# Tuning a nanobody against an M48 family metallopeptidase

The site on this gammaproteobacterial M48 family metallopeptidase posed a problem of mixed chemistry. A helix, a loop and a neighboring strand placed hydrophobic side chains among charged residues and backbone polar groups, so a binder had to cover greasy surface while compensating for any polar groups it shielded from water. All structures and outcomes here reflect a model's predictions, not experimental measurements.

Target sequence: MSDWYKQKAFEVFSKRLDQLLSTAPWIKECPSINLRAMRSRWGSCAVNGKITLNTHLIKAPIACIDYVILHELCHHFEHNHSDKFYRLLNQVSPNWKQVKQYLDKAANLYLMT

Starting nanobody: QVQLQESGGGLVQAGGSLRLSCAASGNIFYITRMGWYRQAPGKEREFVAGIFRAGRTYYADSVKGRFTISRDNAKNTVYLQMNSLKPEDTAVYYCAVNAYIRNKYGQLELYWGQGTQVTVSS

In silico complex, binder last:
């Protein structure tokens, strides 16, 4: 992965994160972003709040990028995929199920190659 | 490197007002959040107010209704308007900025100013 491609992914993801933080009132400290090319997931959230985003996510539509970021921001509120987590996710990303279905299919195309 | 230049502190009587400013400069790609913290003698540094680039503000309960944070993105500057000041607002006030710097992929860094003294006399 060229530095240029990684830099473009970083620029897009950082700006999307900033916009989405306006809709995430439980977030008081900006999380840092780590970029990795990953084979099995689109993103993750560490215990300390650091968010890792898959560089291949840049290939997806903005709605998908937003969904992955919002999913990880919800982990700042609720670590587990509990009922509390999904109530929050539904509030901030109401179409998340359709977006997740798209990303599950895209994982077979983008991450396997 | 990012440099933060604070100004506007000083001595004021209770009930008075002060306006703090903090300008960020340096090798900045993008500033996400700007904010203010304070530290009174013998106490831990505490959050005062923050503002995200898109404009969402948030405040510590102790200052809500009295303090207003704002920012000028063109100048990379954050302001804190402090009204109805109380002796318990006496502290060193620190500007804080979350920024991505150029040529550092994915590294969101937190930068602190040197602090400006605010003293509220009774």
């Amino acid at each position: 992965m060229s530095d240029w491609y990684k830099q473009k992914a970083f620029e897009v993801f950082s700006k999307r994160l900033d916009q989405l933080l306006s809709t995430a009132p439980w977030i008081k400290e900006c999380p840092s972003i780590n970029l990795r090319a990953m084979r099995s997931r689109w993103g993750s959230c560490a215990v300390n709040g650091k968010i890792t985003l898959n560089t291949h996510l840049i290939k997806a539509p903005i709605a998908c990028i937003d969904y992955v970021i919002l999913h990880e921001l919800c982990h700042h509120f609720e670590h587990n995929h509990s009922d509390k987590f999904y109530r929050l996710l539904n509030q901030v990303s109401p179409n998340w199920k359709q977006v997740k279905q798209y990303l599950d299919k895209a994982a077979n195309l983008y991450l396997m190659t | 490197q990012v440099q933060l230049q604070e100004s506007g502190g000083g001595l004021v009587q209770a009930g008075g007002s002060l306006r703090l400013s903090c300008a960020a400069s340096g090798n900045i790609f993008y500033i996400t959040r700007m904010g203010w913290y304070r530290q009174a003698p013998g106490k831990e540094r505490e959050f005062v107010a923050g503002i995200f680039r898109a404009g969402r503000t948030y405040y510590a309960d102790s200052v809500k209704g009295r303090f207003t944070i704002s920012r000028d993105n063109a100048k990379n500057t954050v302001y804190l308007q402090m009204n109805s000041l109380k002796p318990e607002d006496t502290a060193v006030y620190y500007c804080a900025v979350n920024a991505y710097i150029r040529n550092k992929y994915g590294q969101l860094e937190l930068y602190w100013g040197q602090g400006t003294q605010v003293t509220v006399s009774s």

Numbering ran sequentially along each chain, without an antibody scheme. Initially, the binder's CDR1 residues Phe29 and Tyr30 lay against the target helix, while CDR2 residues Arg56 and Tyr58 hydrogen-bonded to backbone at its end and in the following loop. CDR3 reached the target's Lys6, Phe10, Ser14, Cys30 and Ser32. Each mutant was made from and compared with the template, the best design at that point.

## Tyr100→Trp + Gln107→Ser

These CDR3 changes were predicted to strengthen binding greatly. Tyr100 had covered the target's Phe10 and Ser14; tryptophan also reached Leu17, Ile33 and Leu35, bridging helix and strand. Ser107, like the glutamine, only grazed the target. The larger ring probably filled a hydrophobic hollow better, although neither change was tested alone. Both were carried forward in the new template.

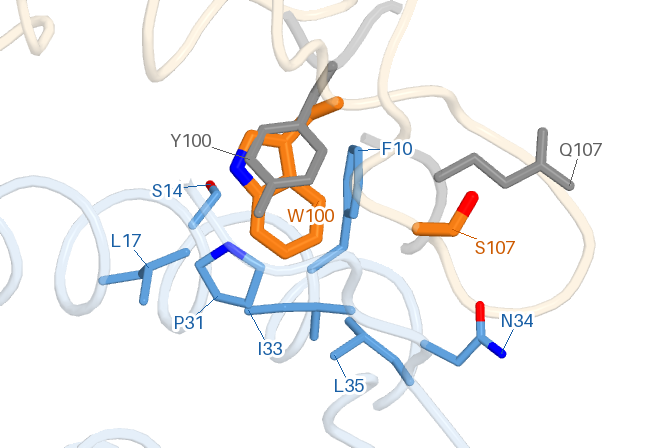
Tyr100→Trp + Gln107→Ser near target Phe10, Leu17, Ile33 and Leu35, with old side chains gray, new ones orange and target residues blue. Throughout, dashed lines are the polar contacts of just the one model drawn; only those that persist from model to model count as bonds in the text.

## Phe52→Met + Ser107→Ala

Predicted affinity fell sharply with this pair. Methionine in CDR2 kept the phenylalanine's contact with target Leu21, and Ala107 stayed peripheral, but the binder's Arg56 lost its hydrogen bond to the Leu21 backbone. A flexible chain may have supported this corner less well than a rigid ring, though the alanine could also have contributed.

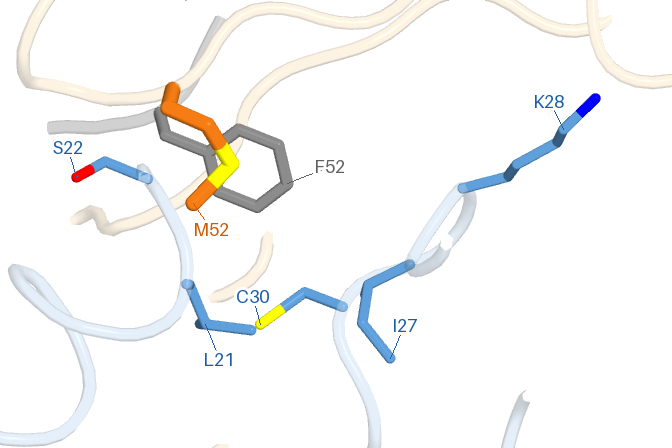
Phe52→Met beside target Leu21, Ile27 and Cys30.

## Arg53→Asn + Leu108→Trp

This mutant was predicted to destabilize the complex severely. In the template, Arg53 in CDR2 had rested against target Asp18, and Leu108 in CDR3 against target Cys30 and Ile33. The mutant could not be placed reliably, so lost charge attraction and crowding by tryptophan remained conjectures.

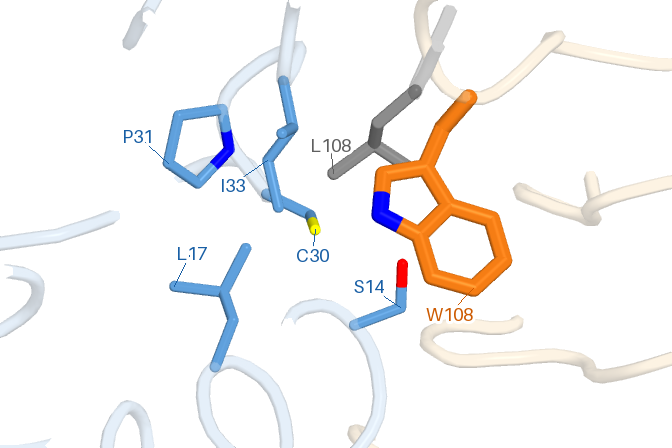
Leu108→Trp with target Leu17, Cys30 and Ile33.

## Thr32→Ser + Arg53→Tyr

Together, these changes were expected to reduce affinity greatly. Serine in CDR1 gave up threonine's contact with target Cys30, and tyrosine only brushed target Asp18, where arginine had packed. Removing a methyl group, or a positive charge beside a carboxylate, could each have been costly.

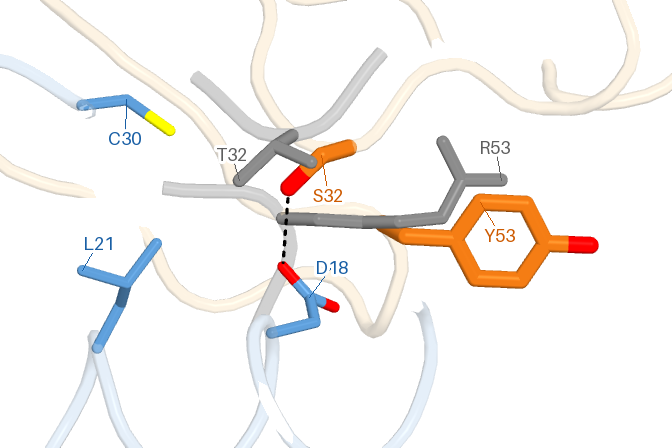
Thr32→Ser + Arg53→Tyr near target Asp18, Leu21 and Cys30.

## Arg102→His + Ser107→Asp

This CDR3 pair was predicted to weaken binding substantially. Asp107 gained a salt bridge to target Arg36, but His102 lost arginine's hydrogen bond to target Gln7 and its contact with Phe10. The binder's Trp100 and Tyr105 also shed packing. The new ion pair apparently could not repay those losses.

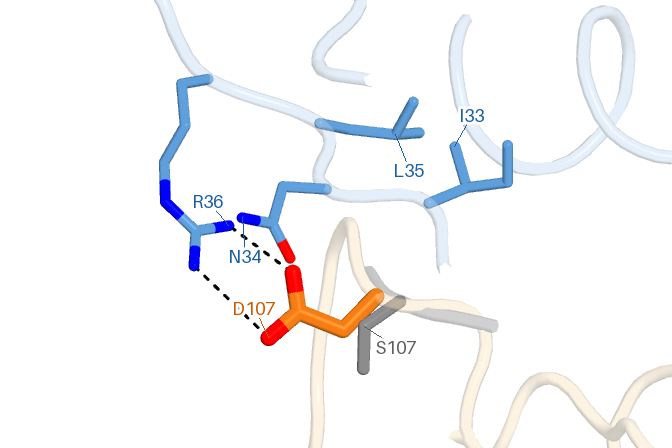
Ser107→Asp alongside target Asn34 and Arg36.

## Gly106→Ile + Leu108→Phe

With both CDR3 residues enlarged, predicted affinity dropped steeply. Their backbone hydrogen bonds to the target strand survived, while Ile106 added packing against target Lys6, Phe10 and Leu35, and Phe108 reached target Leu17. Elsewhere, the binder's Arg33, Arg56 and Arg102 lost contacts, suggesting that the extra bulk disturbed the wider fit.

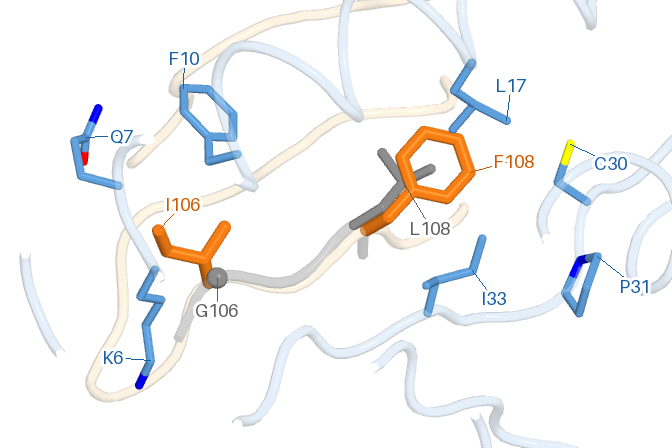
Gly106→Ile + Leu108→Phe among target Lys6, Phe10, Leu17 and Ile33.

## Tyr105→Pro

Proline at this CDR3 position was predicted to destabilize the complex greatly. Tyrosine had spanned the target's Lys6, Leu35, Arg36, Ala37 and Thr55, whereas proline met only Phe10. The binder's Trp100 and Arg102 lost contacts too. Besides removing a broad aromatic surface, proline may have reshaped the loop by restricting its backbone.

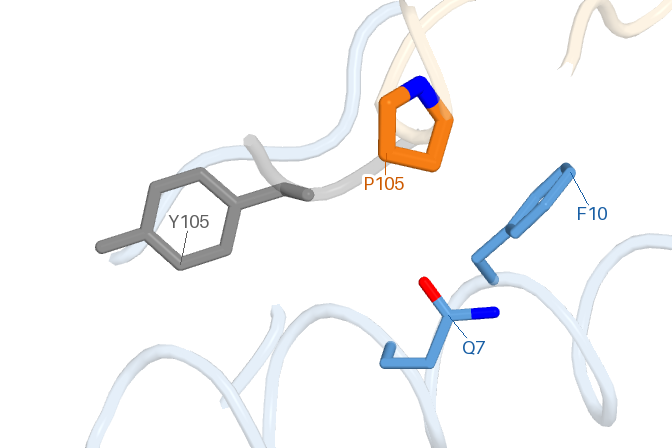
Tyr105→Pro near target Gln7 and Phe10, with the old binder overlaid on the new pose.

## Leu108→Tyr

This single change was expected to reduce affinity markedly. Tyrosine kept leucine's contacts and added target Leu17, but the binder's Arg33 and Asn98 left target Cys30, and its Arg56 lost the bond to target Leu21. Together with the phenylalanine and tryptophan mutants, this suggested that an aromatic ring was too bulky here.

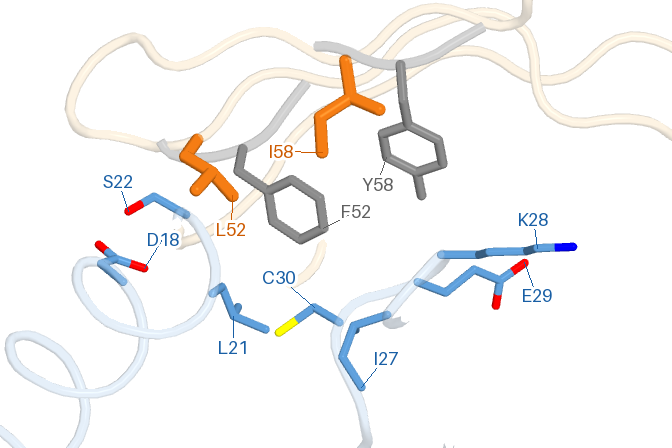
Phe52→Leu + Tyr58→Ile near target Leu21, Lys28 and Cys30.## Phe52→Leu + Tyr58→Ile

This CDR2 pair, tried just before Leu108→Tyr and on the same template, was predicted to weaken binding severely. Phe52 had lain against target Leu21, and Tyr58 had both packed against target Lys28 and hydrogen-bonded to its backbone. Isoleucine lacks the hydroxyl for such a bond, but no dependable pose emerged to establish the cause.

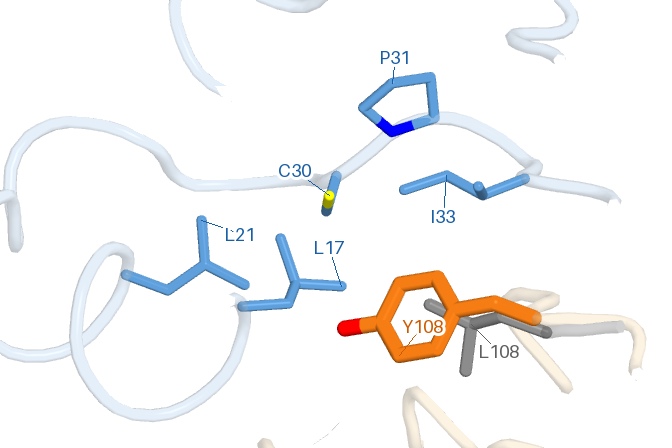
Leu108→Tyr beside target Leu17, Cys30 and Ile33.

## Tyr30→Arg

Predicted affinity rose with arginine at this CDR1 position. Tyrosine had hydrogen-bonded to the backbone of target Ser14 and Lys15. Arginine instead lay along those residues and formed a salt bridge with target Asp18. Its long chain and charged tip seemed to suit this polar stretch of helix. The change joined Trp100 and Ser107 in the template.

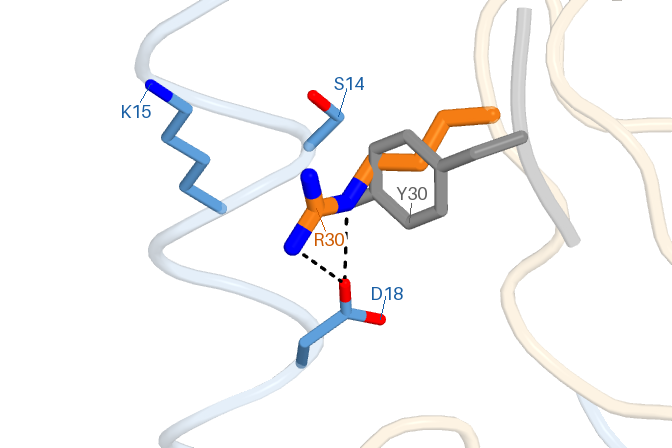
Tyr30→Arg with target Ser14, Lys15 and Asp18.

## Tyr105→Pro + Glu109→Tyr

This combination was predicted to destabilize the complex. Proline again traded tyrosine's broad footprint for target Phe10, while Tyr109 lost glutamate's salt bridge to target Lys50 and found no lasting partner. New hydrogen bonds from the binder's Thr32 and Ser107 apparently did not compensate.

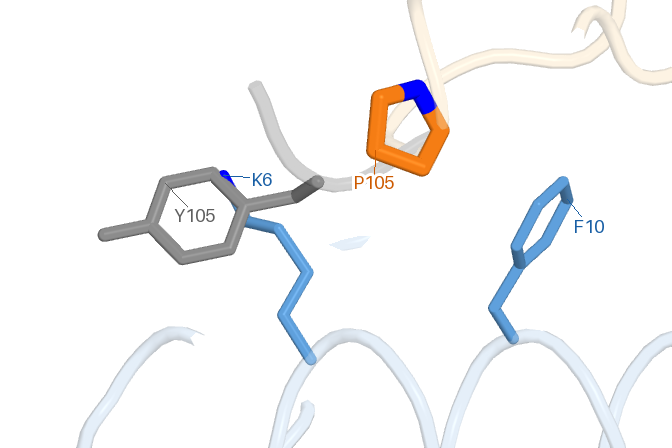
Tyr105→Pro near target Lys6 and Phe10, with the old binder overlaid on the new pose.

## Tyr105→His

Histidine here was expected to reduce affinity. It only skimmed the target's Lys6 and Leu35 and no longer covered Arg36, Ala37 or Thr55. Although aromatic, it was probably too small or too polar to replace tyrosine.

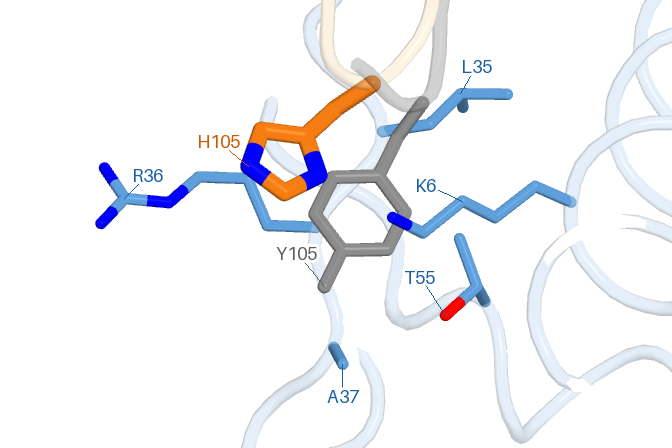
Tyr105→His among target Lys6, Leu35, Arg36, Ala37 and Thr55.

## Thr32→Gly + Gly106→Thr

Predicted affinity fell far below the template's with these changes. Gly32 lost the contact with target Cys30, and Thr106 merely retained the backbone bond to target Leu35. The binder's Arg33 also lost a salt bridge to target Glu29. Either a looser CDR1 or a more constrained CDR3 might have been responsible.

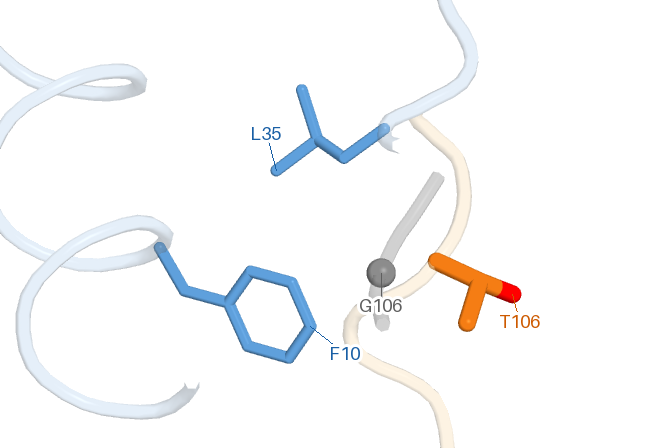
Gly106→Thr beside target Phe10 and Leu35.

## Thr32→Ile + Ile101→Met

This pair was predicted to weaken binding greatly. Ile32 made only glancing contacts where threonine had packed against target Cys30, and binder position 101 remained at the fringe of target Phe10. The binder's Arg30 stopped packing against target Lys15 and sat near its like charge. Isoleucine may have displaced CDR1, but its effect was not isolated.

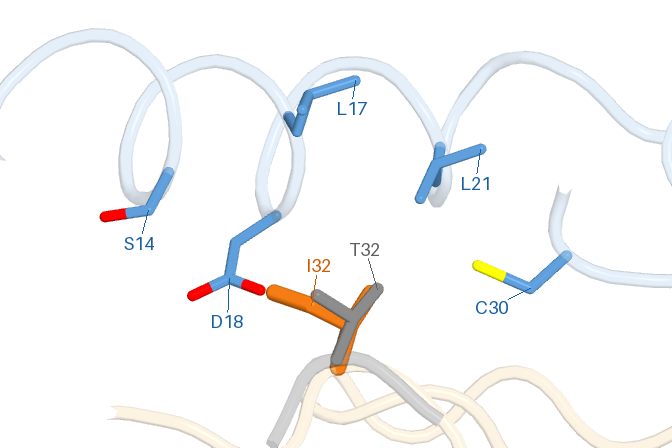
Thr32→Ile near target Ser14, Asp18, Leu21 and Cys30.

## Asn103→Glu + Lys104→Asp

These acidic CDR3 changes were predicted to destabilize the complex severely. Asn103 had held no steady contact, Lys104 had only grazed target Lys6, and the mutant's placement was uncertain. Contacts therefore offered no explanation; altered charge or loop shape remained possible.

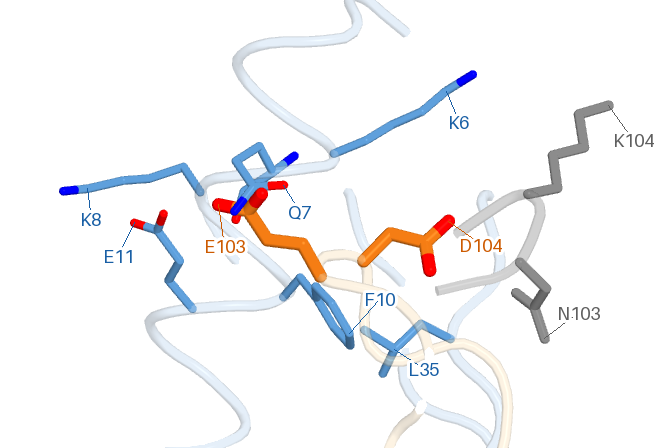
Asn103→Glu + Lys104→Asp near target Lys6, Gln7 and Glu11, with the mutant overlaid on the template's pose.

## Tyr105→Ile + Ser107→Met

This mutant was expected to reduce affinity. Like proline, Ile105 met target Phe10 instead of tyrosine's wider patch, while Met107 remained marginal. The binder's Trp100 also lost target Leu17. Hydrophobicity alone seemed insufficient at position 105.

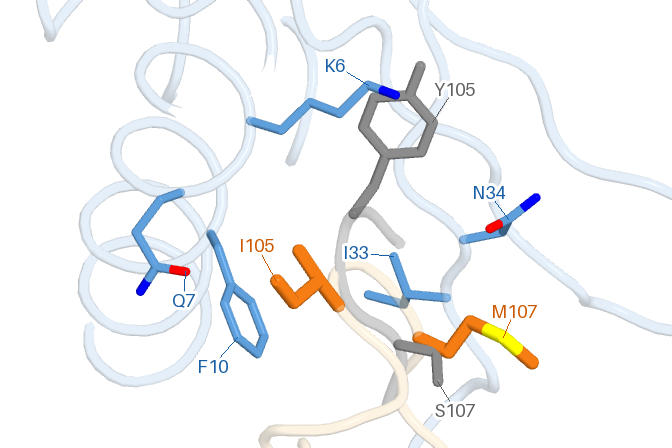
Tyr105→Ile + Ser107→Met near target Phe10, Ile33 and Asn34, with the old binder overlaid on the new pose.

## Leu108→Thr

Predicted affinity fell with threonine here. It kept leucine's contacts with target Ile33 and added a hydrogen bond to that backbone, but the binder's Tyr105 lost target Leu35 and Ala37. A smaller, polar side chain may have shifted how CDR3 sat along the strand.

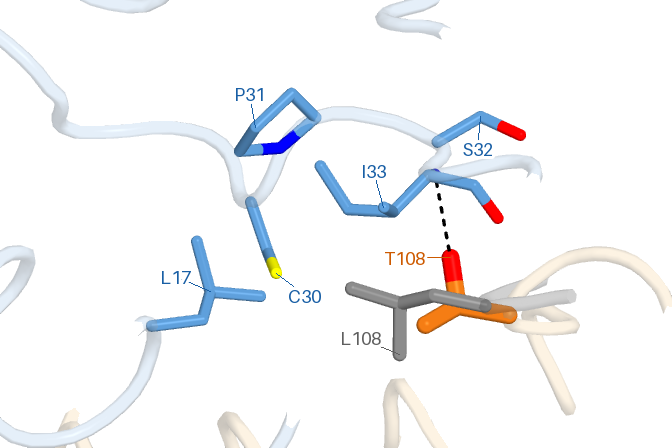
Leu108→Thr alongside target Cys30, Ser32 and Ile33.

## The final design

The best design carried Tyr30→Arg + Tyr100→Trp + Gln107→Ser. Its interface was modelled with confidence, and its predicted affinity was far above that of the start.

Final sequence: QVQLQESGGGLVQAGGSLRLSCAASGNIFRITRMGWYRQAPGKEREFVAGIFRAGRTYYADSVKGRFTISRDNAKNTVYLQMNSLKPEDTAVYYCAVNAWIRNKYGSLELYWGQGTQVTVSS

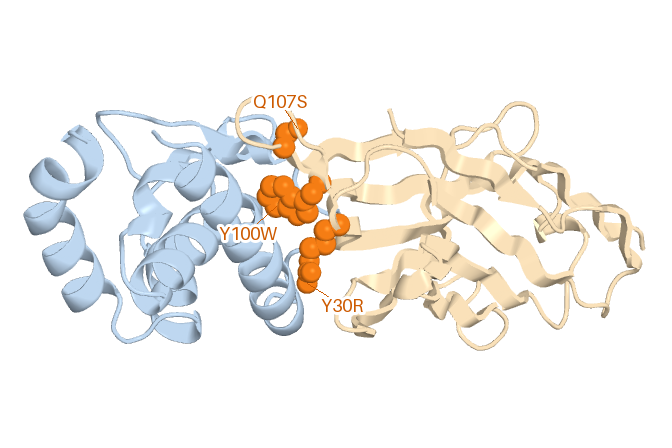
The final complex, with the target pale blue, the binder pale orange and the side chains changed from the start as orange spheres.

## What this target wanted from a binder

The predictions favored large aromatics at particular CDR3 positions: Trp100 between the target's helix and strand, and Tyr105 across the patch around target Leu35. Gly106 and Leu108 paired with the strand's backbone, and leucine outperformed both aromatic rings and threonine.

Around this core, the favored design matched charges, with binder Arg30, Arg33 and Glu109 facing target Asp18, Glu29 and Lys50, respectively. The binder's Arg56 and Tyr58 supplied hydrogen bonds to target backbone, and its Phe29, Thr32 and Phe52 added packing, although none of these five was changed alone.

The predictions argued against shrinking binder position 105 or enlarging 108. Paired changes also cautioned against replacing Thr32 or Gly106, removing Arg53 or Arg102, and making positions 103 and 104 acidic. A new local contact was often a poor trade when established contacts elsewhere gave way.